# Shaping a minibinder against 4-oxalocrotonate tautomerase

A glutamate sits on a helix of 4-oxalocrotonate tautomerase from Marinobacter, with an arginine about one turn away on either side. This charged stretch is part of the site addressed here by a helical minibinder of 64 residues. All structures and binding effects below are computed, and only experiments could confirm them.

Target sequence: MPVVKFHVSGLRQPDSVVETFLIRASEIYARILECPLDRVRAFYVPHEDNAVATSGQVPGPHSVFFEFIVLEGRSLEQRQKIAREFSELIERVLEVDVDVVRGRCIRVEPEDWCIGGVFASELRKSEIEQRKNPGRR

Starting binder: GPLSPEEQWFKNREIMFDYVDEFLRLHRKGAPAGDFRRLAAAARAELPEEAFQAYLEQSRKLAQ

Folding the sequences together gives this model.
Amino acid sequence: MPVVKFHVSGLRQPDSVVETFLIRASEIYARILECPLDRVRAFYVPHEDNAVATSGQVPGPHSVFFEFIVLEGRSLEQRQKIAREFSELIERVLEVDVDVVRGRCIRVEPEDWCIGGVFASELRKSEIEQRKNPGRR
Amino acid sequence: GPLSPEEQWFKNREIMFDYVDEFLRLHRKGAPAGDFRRLAAAARAELPEEAFQAYLEQSRKLAQ
């Protein structure tokens, strides 16, 4: 369910650095949301130097913009903690000044989030039914 | 109270990645081999075996 994209401009990193970054971002996300790690998708989206304007410049200084999805109902504290820890990770691993990192949380209603062809609202309905009838298991 | 197995796993991963951060810092500045041996010894002393092996794998990949 949790999906994040990291838009990276003006940076070239070795493949191993990018791989480590994505693994760590995934673990941060899963830990804070208390969800299984296998639910997480993390994308590194590189942009050519001339395809991004940063601070009114092309090419501009190195920058990162990220967008991460959570289902509606996640607490403000969880959402802000994810964004803070992503920003810290970007600074440490990608060597980007945190002052040029931008990120946002995208809250999605369960009826709009499709997982393997099934909506999250239907998965929650099944989970609620199991709680009401625990003896069936 | 005590950590659940899942919480302990994440804690061990975070400690392991603290060592990977130091590895990366040393690598980027071209540190001498003795610094890397000292770091590996500290990681071995602190981490359980699974997390230490993960440190070695991450460090190996970063050294390429």
């Amino acid at each position: 369910m949790p999906v994040v994209k990291f838009h990276v401009s003006g940076l070239r990193q070795p493949d191993s650095v990018v791989e480590t970054f994505l693994i760590r971002a995934s673990e941060i996300y899963a830990r804070i949301l208390e969800c299984p790690l296998d639910r997480v998708r993390a994308f590194y989206v590189p942009h050519e130097d001339n395809a991004v304007a940063t601070s009114g410049q092309v090419p501009g200084p190195h920058s990162v913009f990220f967008e991460f999805i959570v289902l509606e109902g996640r607490s403000l504290e969880q959402r802000q903690k994810i964004a803070r820890e992503f920003s810290e990770l970007i600074e440490r691993v990608l060597e980007v000044d945190v002052d040029v990192v931008r990120g946002r949380c995208i809250r999605v209603e369960p009826e709009d989030w499709c997982i393997g062809g099934v909506f999250a609202s239907e998965l929650r309905k099944s989970e609620i039914e199991q709680r009401k009838n625990p003896g069936r298991r | 109270g005590p950590l659940s197995p899942e919480e302990q796993w994440f804690k061990n991963r975070e400690i392991m990645f603290d060592y990977v951060d130091e590895f990366l810092r040393l690598h980027r500045k071209g540190a001498p081999a003795g610094d890397f041996r000292r770091l590996a010894a500290a990681a071995r002393a602190e981490l359980p075996e699974e997390a230490f092996q993960a440190y070695l794998e991450q460090s190996r990949k970063l050294a390429q």

The glutamate is target Glu27, between Arg24 and Arg31. The binder's first helix lies along these residues, and its third reaches target Ser16, Val17 and Thr20. Each round makes substitutions in the current lead, the best binder so far.

## Round 1: F17W

F17W, in the first helix, is expected to enhance affinity. Binder Phe17 rests against target Arg24. Tryptophan keeps that contact, extends to target Thr20 and Ile23, and hydrogen-bonds to Glu27. Its larger ring, with an NH donor, probably fits this partly polar surface better, although binder Trp9 and Arg28 give up some contacts. F17W is carried forward.

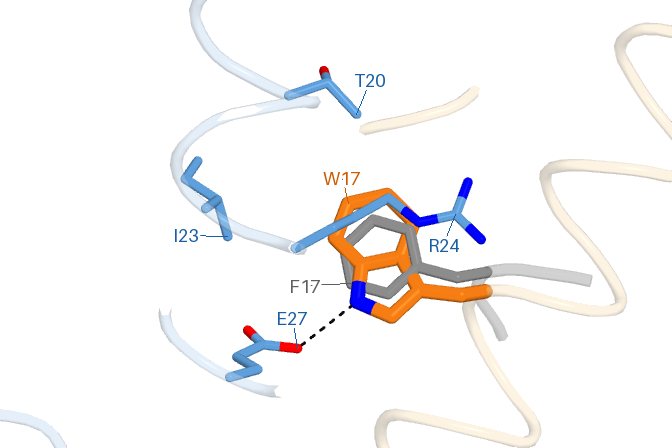
F17W with target Thr20, Ile23, Arg24 and Glu27, showing the old side chain in gray, the new in orange and the target in blue. Dashes in these pictures mark polar contacts in a single prediction; the text goes by what most predictions agree on, which may be fewer bonds.

## Round 2: L62K

For L62K, in the third helix, the predicted effect is strongly negative. Binder Leu62 covers target Ser16, Val17 and Thr20, whereas the lysine variant cannot be placed reliably. A charge may be unwelcome beside the nonpolar valine, but there are no dependable contacts to confirm this.

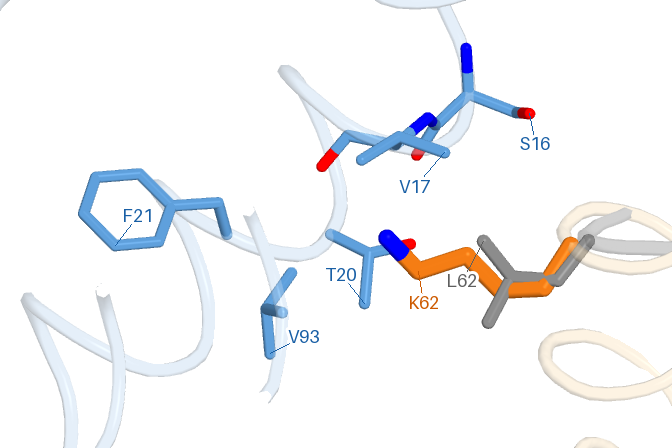
L62K, laid onto the earlier design's pose, near target Ser16, Val17 and Thr20.

## Round 3: F10E

F10E, in the first helix, is expected to reduce affinity. Binder Phe10 spans target Glu27, Ala30 and Arg31, while glutamate reaches only Arg31. Losing the ring's broad surface is the likely cost, perhaps compounded by a negative charge near Glu27.

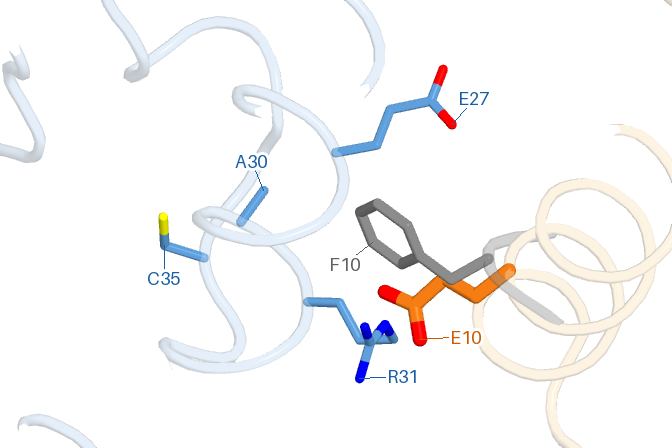
F10E beside target Glu27, Ala30 and Arg31.

## Round 4: E7Q

E7Q, early in the first helix, has a positive predicted effect. Binder Glu7 has no stable target partner, and glutamine merely grazes target Glu34. Contacts explain little here, though removing a charge may ease repulsion from that glutamate. The current lead becomes E7Q+F17W.

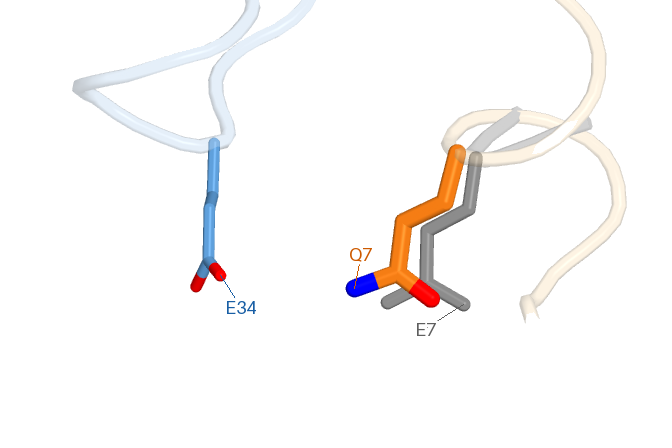
E7Q near target Glu34.

## Round 5: W17F

W17F restores the original residue and is expected to reduce affinity. Phenylalanine still meets target Arg24 but gives up the packing on Thr20 and the hydrogen bond to Glu27. New contacts from binder Trp9 and Arg28 apparently do not compensate, in agreement with round 1.

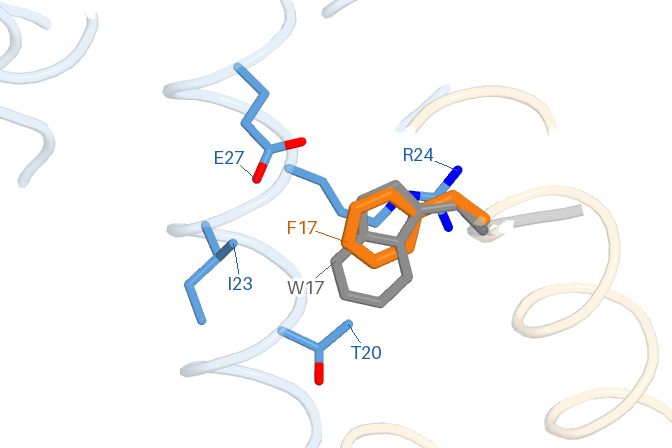
W17F among target Thr20, Ile23, Arg24 and Glu27.

## Round 6: R13N+D21Q

The first-helix pair R13N+D21Q is expected to reduce affinity greatly. In the current lead, binder Arg13 forms a salt bridge with target Glu27, as does binder Asp21 with target Arg24. With both neutralized, no trustworthy binding arrangement emerges. Lost charge pairing is a plausible cause, but this round cannot separate the substitutions.

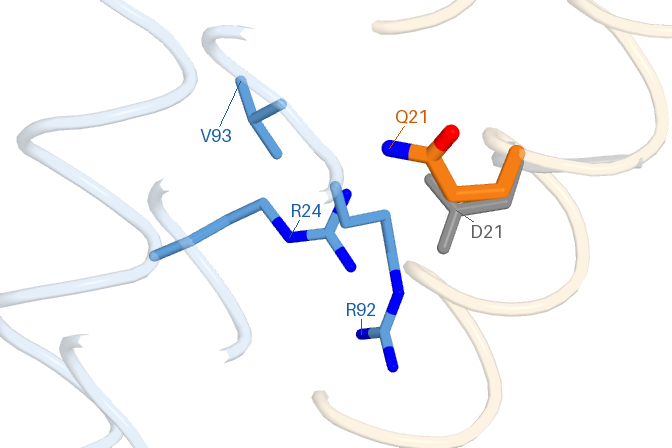
D21Q, laid onto the earlier design's pose, near target Arg24, Arg92 and Val93.

## Round 7: W17Q

The predicted effect of W17Q is strongly negative. Glutamine retains both the contact with target Arg24 and the hydrogen bond to Glu27, but neither it nor binder Leu62 now lies against target Thr20. A hydrogen bond alone therefore seems insufficient. Since phenylalanine costs less, the aromatic ring probably supplies much of this position's value.

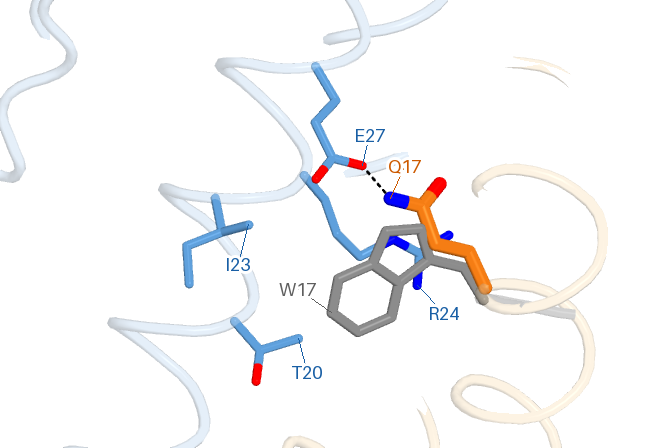
W17Q with target Thr20, Ile23, Arg24 and Glu27.

## Round 8: R13A

R13A is expected to reduce affinity sharply. Binder Arg13 both leans on target Glu27 and pairs with its charge, and alanine has neither the reach nor the charge to do so. The variant's placement is uncertain, so this explanation rests on the arginine's contacts.

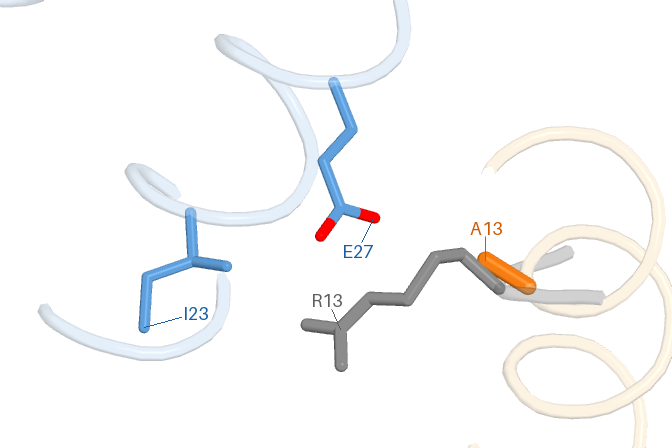
R13A near target Ile23 and Glu27.

## Round 9: F10I

F10I has a large negative predicted effect. Isoleucine touches target Arg31 but misses Glu27 and Ala30, and binder Trp9 loses target Leu37. Being hydrophobic is apparently not enough, as a short, branched side chain covers this patch less well than a flat ring.

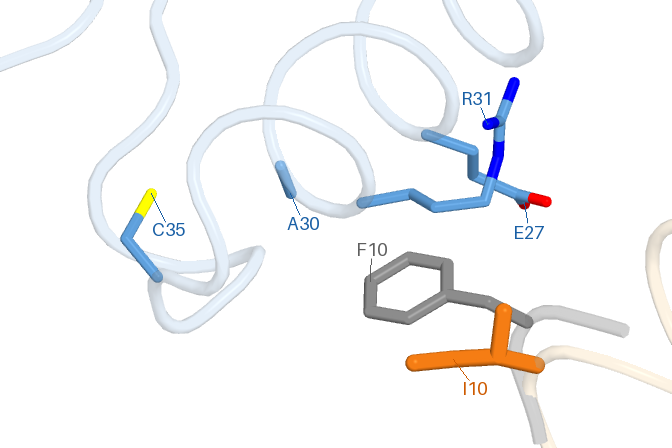
F10I beside target Glu27, Ala30 and Arg31.

## Round 10: E14D+L62F

E14D+L62F, spanning the first and third helices, is expected to reduce affinity. Binder Glu14 packs against target Arg31 and forms a salt bridge with it, while the shorter aspartate hardly reaches. Binder Phe62 keeps leucine's partners, target Ser16, Val17 and Thr20. The lost bridge could matter, but neither substitution is tested alone.

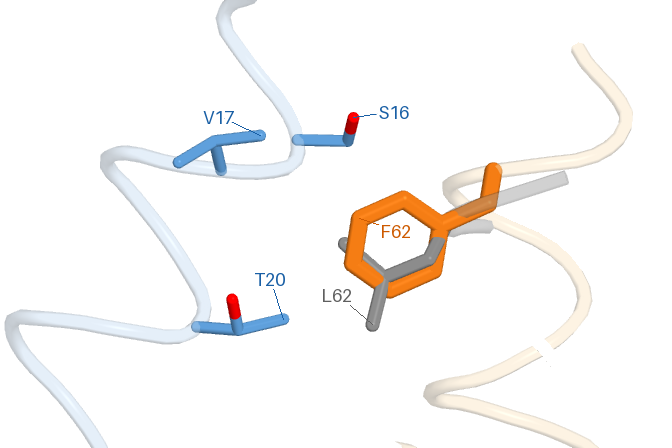
L62F against target Ser16, Val17 and Thr20.

## Round 11: D21S

With D21S, the predicted effect is strongly negative. The salt bridge from binder Asp21 to target Arg24 becomes a hydrogen bond from neutral serine, suggesting that the charge itself matters. The binder's third helix also shifts its contacts, with Lys61 losing a salt bridge to target Glu19 and Leu62 leaving target Thr20.

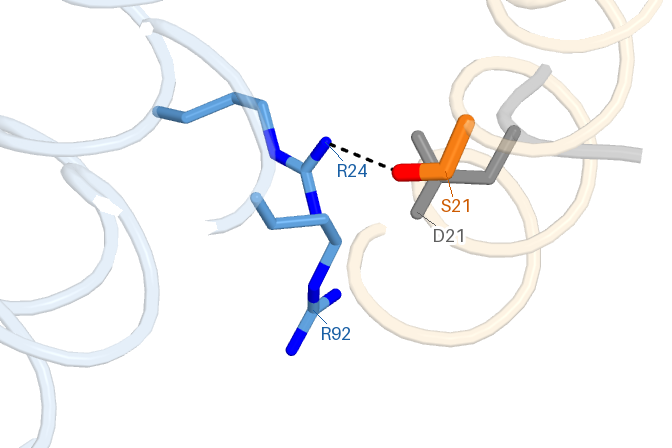
D21S near target Arg24 and Arg92.

## Round 12: R28Q

R28Q, late in the first helix, leaves predicted affinity essentially unchanged. Binder Arg28 forms a salt bridge with target Glu95, which glutamine only brushes. This pairing with a loop residue seems dispensable, perhaps because water screens charges at the interface's edge. The current lead keeps Arg28.

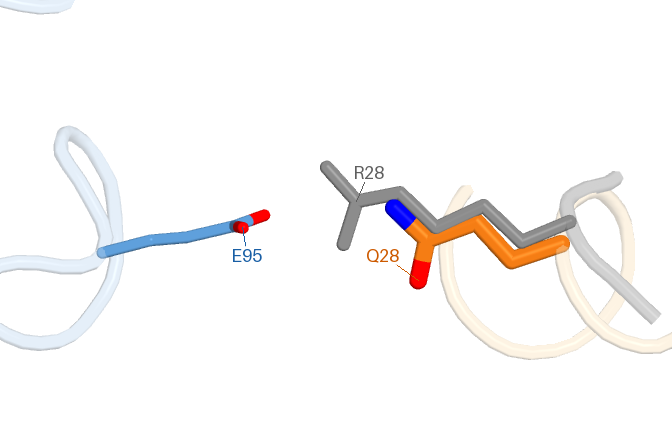
R28Q beside target Glu95.

## Round 13: F10Y

F10Y is expected to reduce affinity substantially. Tyrosine stays against target Glu27 and Arg31 but loses Ala30. Nearby, binder Trp9 no longer packs on target Leu37, nor binder Arg13 on target Glu27. The added hydroxyl may fit poorly, displacing the ring and its neighbors.

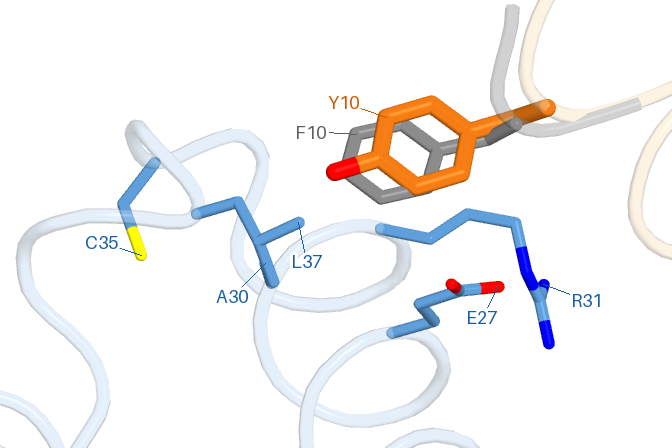
F10Y with target Glu27, Ala30, Arg31, Cys35 and Leu37.

## Round 14: R13N

On its own, R13N has a strongly negative predicted effect. Asparagine hydrogen-bonds to target Glu27 but provides neither arginine's salt bridge nor its packing, and binder Trp9, Phe10 and Leu62 lose contacts too. This substitution could thus account for round 6, though D21Q may also contribute.

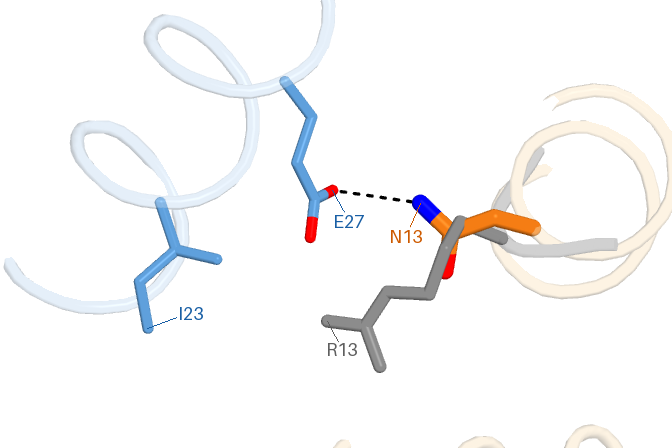
R13N near target Ile23 and Glu27.

## Round 15: R13L

A large reduction in affinity is expected from R13L. Leucine offers nonpolar bulk but cannot pair with target Glu27, and the variant has no reliable modelled position. Together with alanine and asparagine, it suggests that this position needs a long, positively charged side chain.

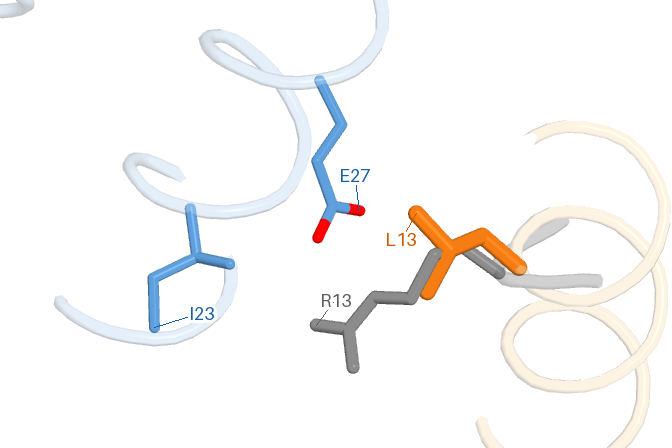
R13L beside target Ile23 and Glu27.

## Round 16: R38A+Q58R

R38A+Q58R is expected to enhance affinity. Binder position 38, in the second helix, has no lasting target contact before or after. In the third helix, binder Gln58 only skims target Thr20, whereas Arg58 packs against it, hydrogen-bonds to it and forms a salt bridge with target Glu19. Binder Lys61 loses its own bridge to that glutamate, while binder Trp9 and Trp17 gain packing. The new arginine contacts are a plausible explanation, but the gain belongs to the pair, and both are kept.

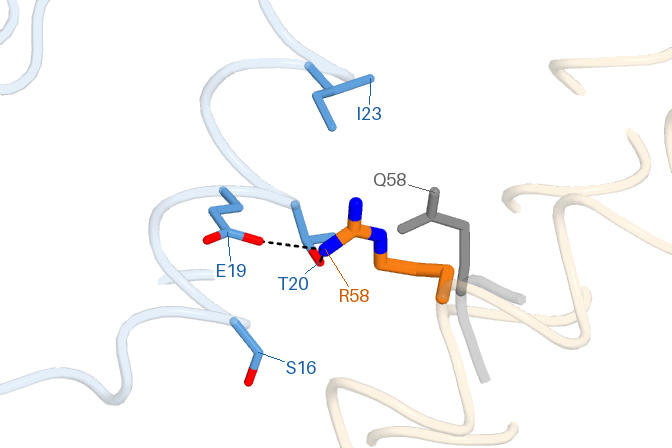
Q58R among target Ser16, Glu19, Thr20 and Ile23.

## The final design: E7Q+F17W+R38A+Q58R

The best design overall carries E7Q+F17W+R38A+Q58R. Its predicted improvement over the start is large, and its interface is modelled with confidence.

Final binder: GPLSPEQQWFKNREIMWDYVDEFLRLHRKGAPAGDFRALAAAARAELPEEAFQAYLERSRKLAQ

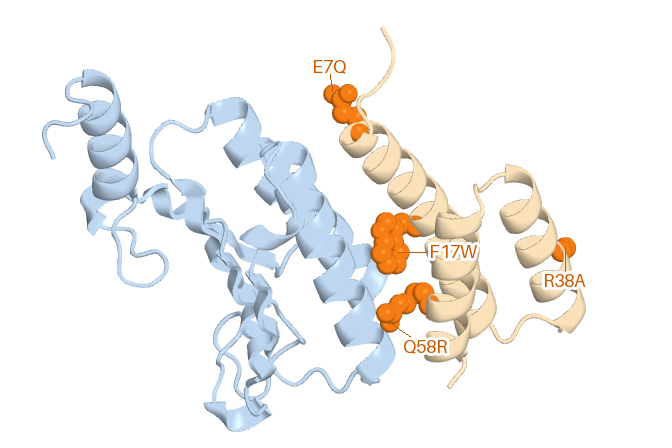
The final complex, with the target in pale blue, the binder in pale orange and side chains that differ from the start as orange spheres.

## What this target wants

The predictions favor a first helix that combines aromatic packing with complementary charges. Binder Arg13 pairs with target Glu27, flanked by Phe10 over target Ala30 and Arg31, and by Trp17 over target Ile23 and Arg24. Binder Asp21 supplies a negative charge for target Arg24 and Arg92.

They also favor neutral glutamine over glutamate at binder position 7. With less certainty, because the evidence comes from paired substitutions, they support binder Glu14 opposite target Arg31 and binder Arg58 opposite target Glu19. Leucine suits binder position 62, while position 28 tolerates glutamine.

In the binder, the predictions argue against neutralizing position 13 or 21, shrinking Trp17, placing lysine at 62, or replacing Phe10, even with a residue as similar as tyrosine.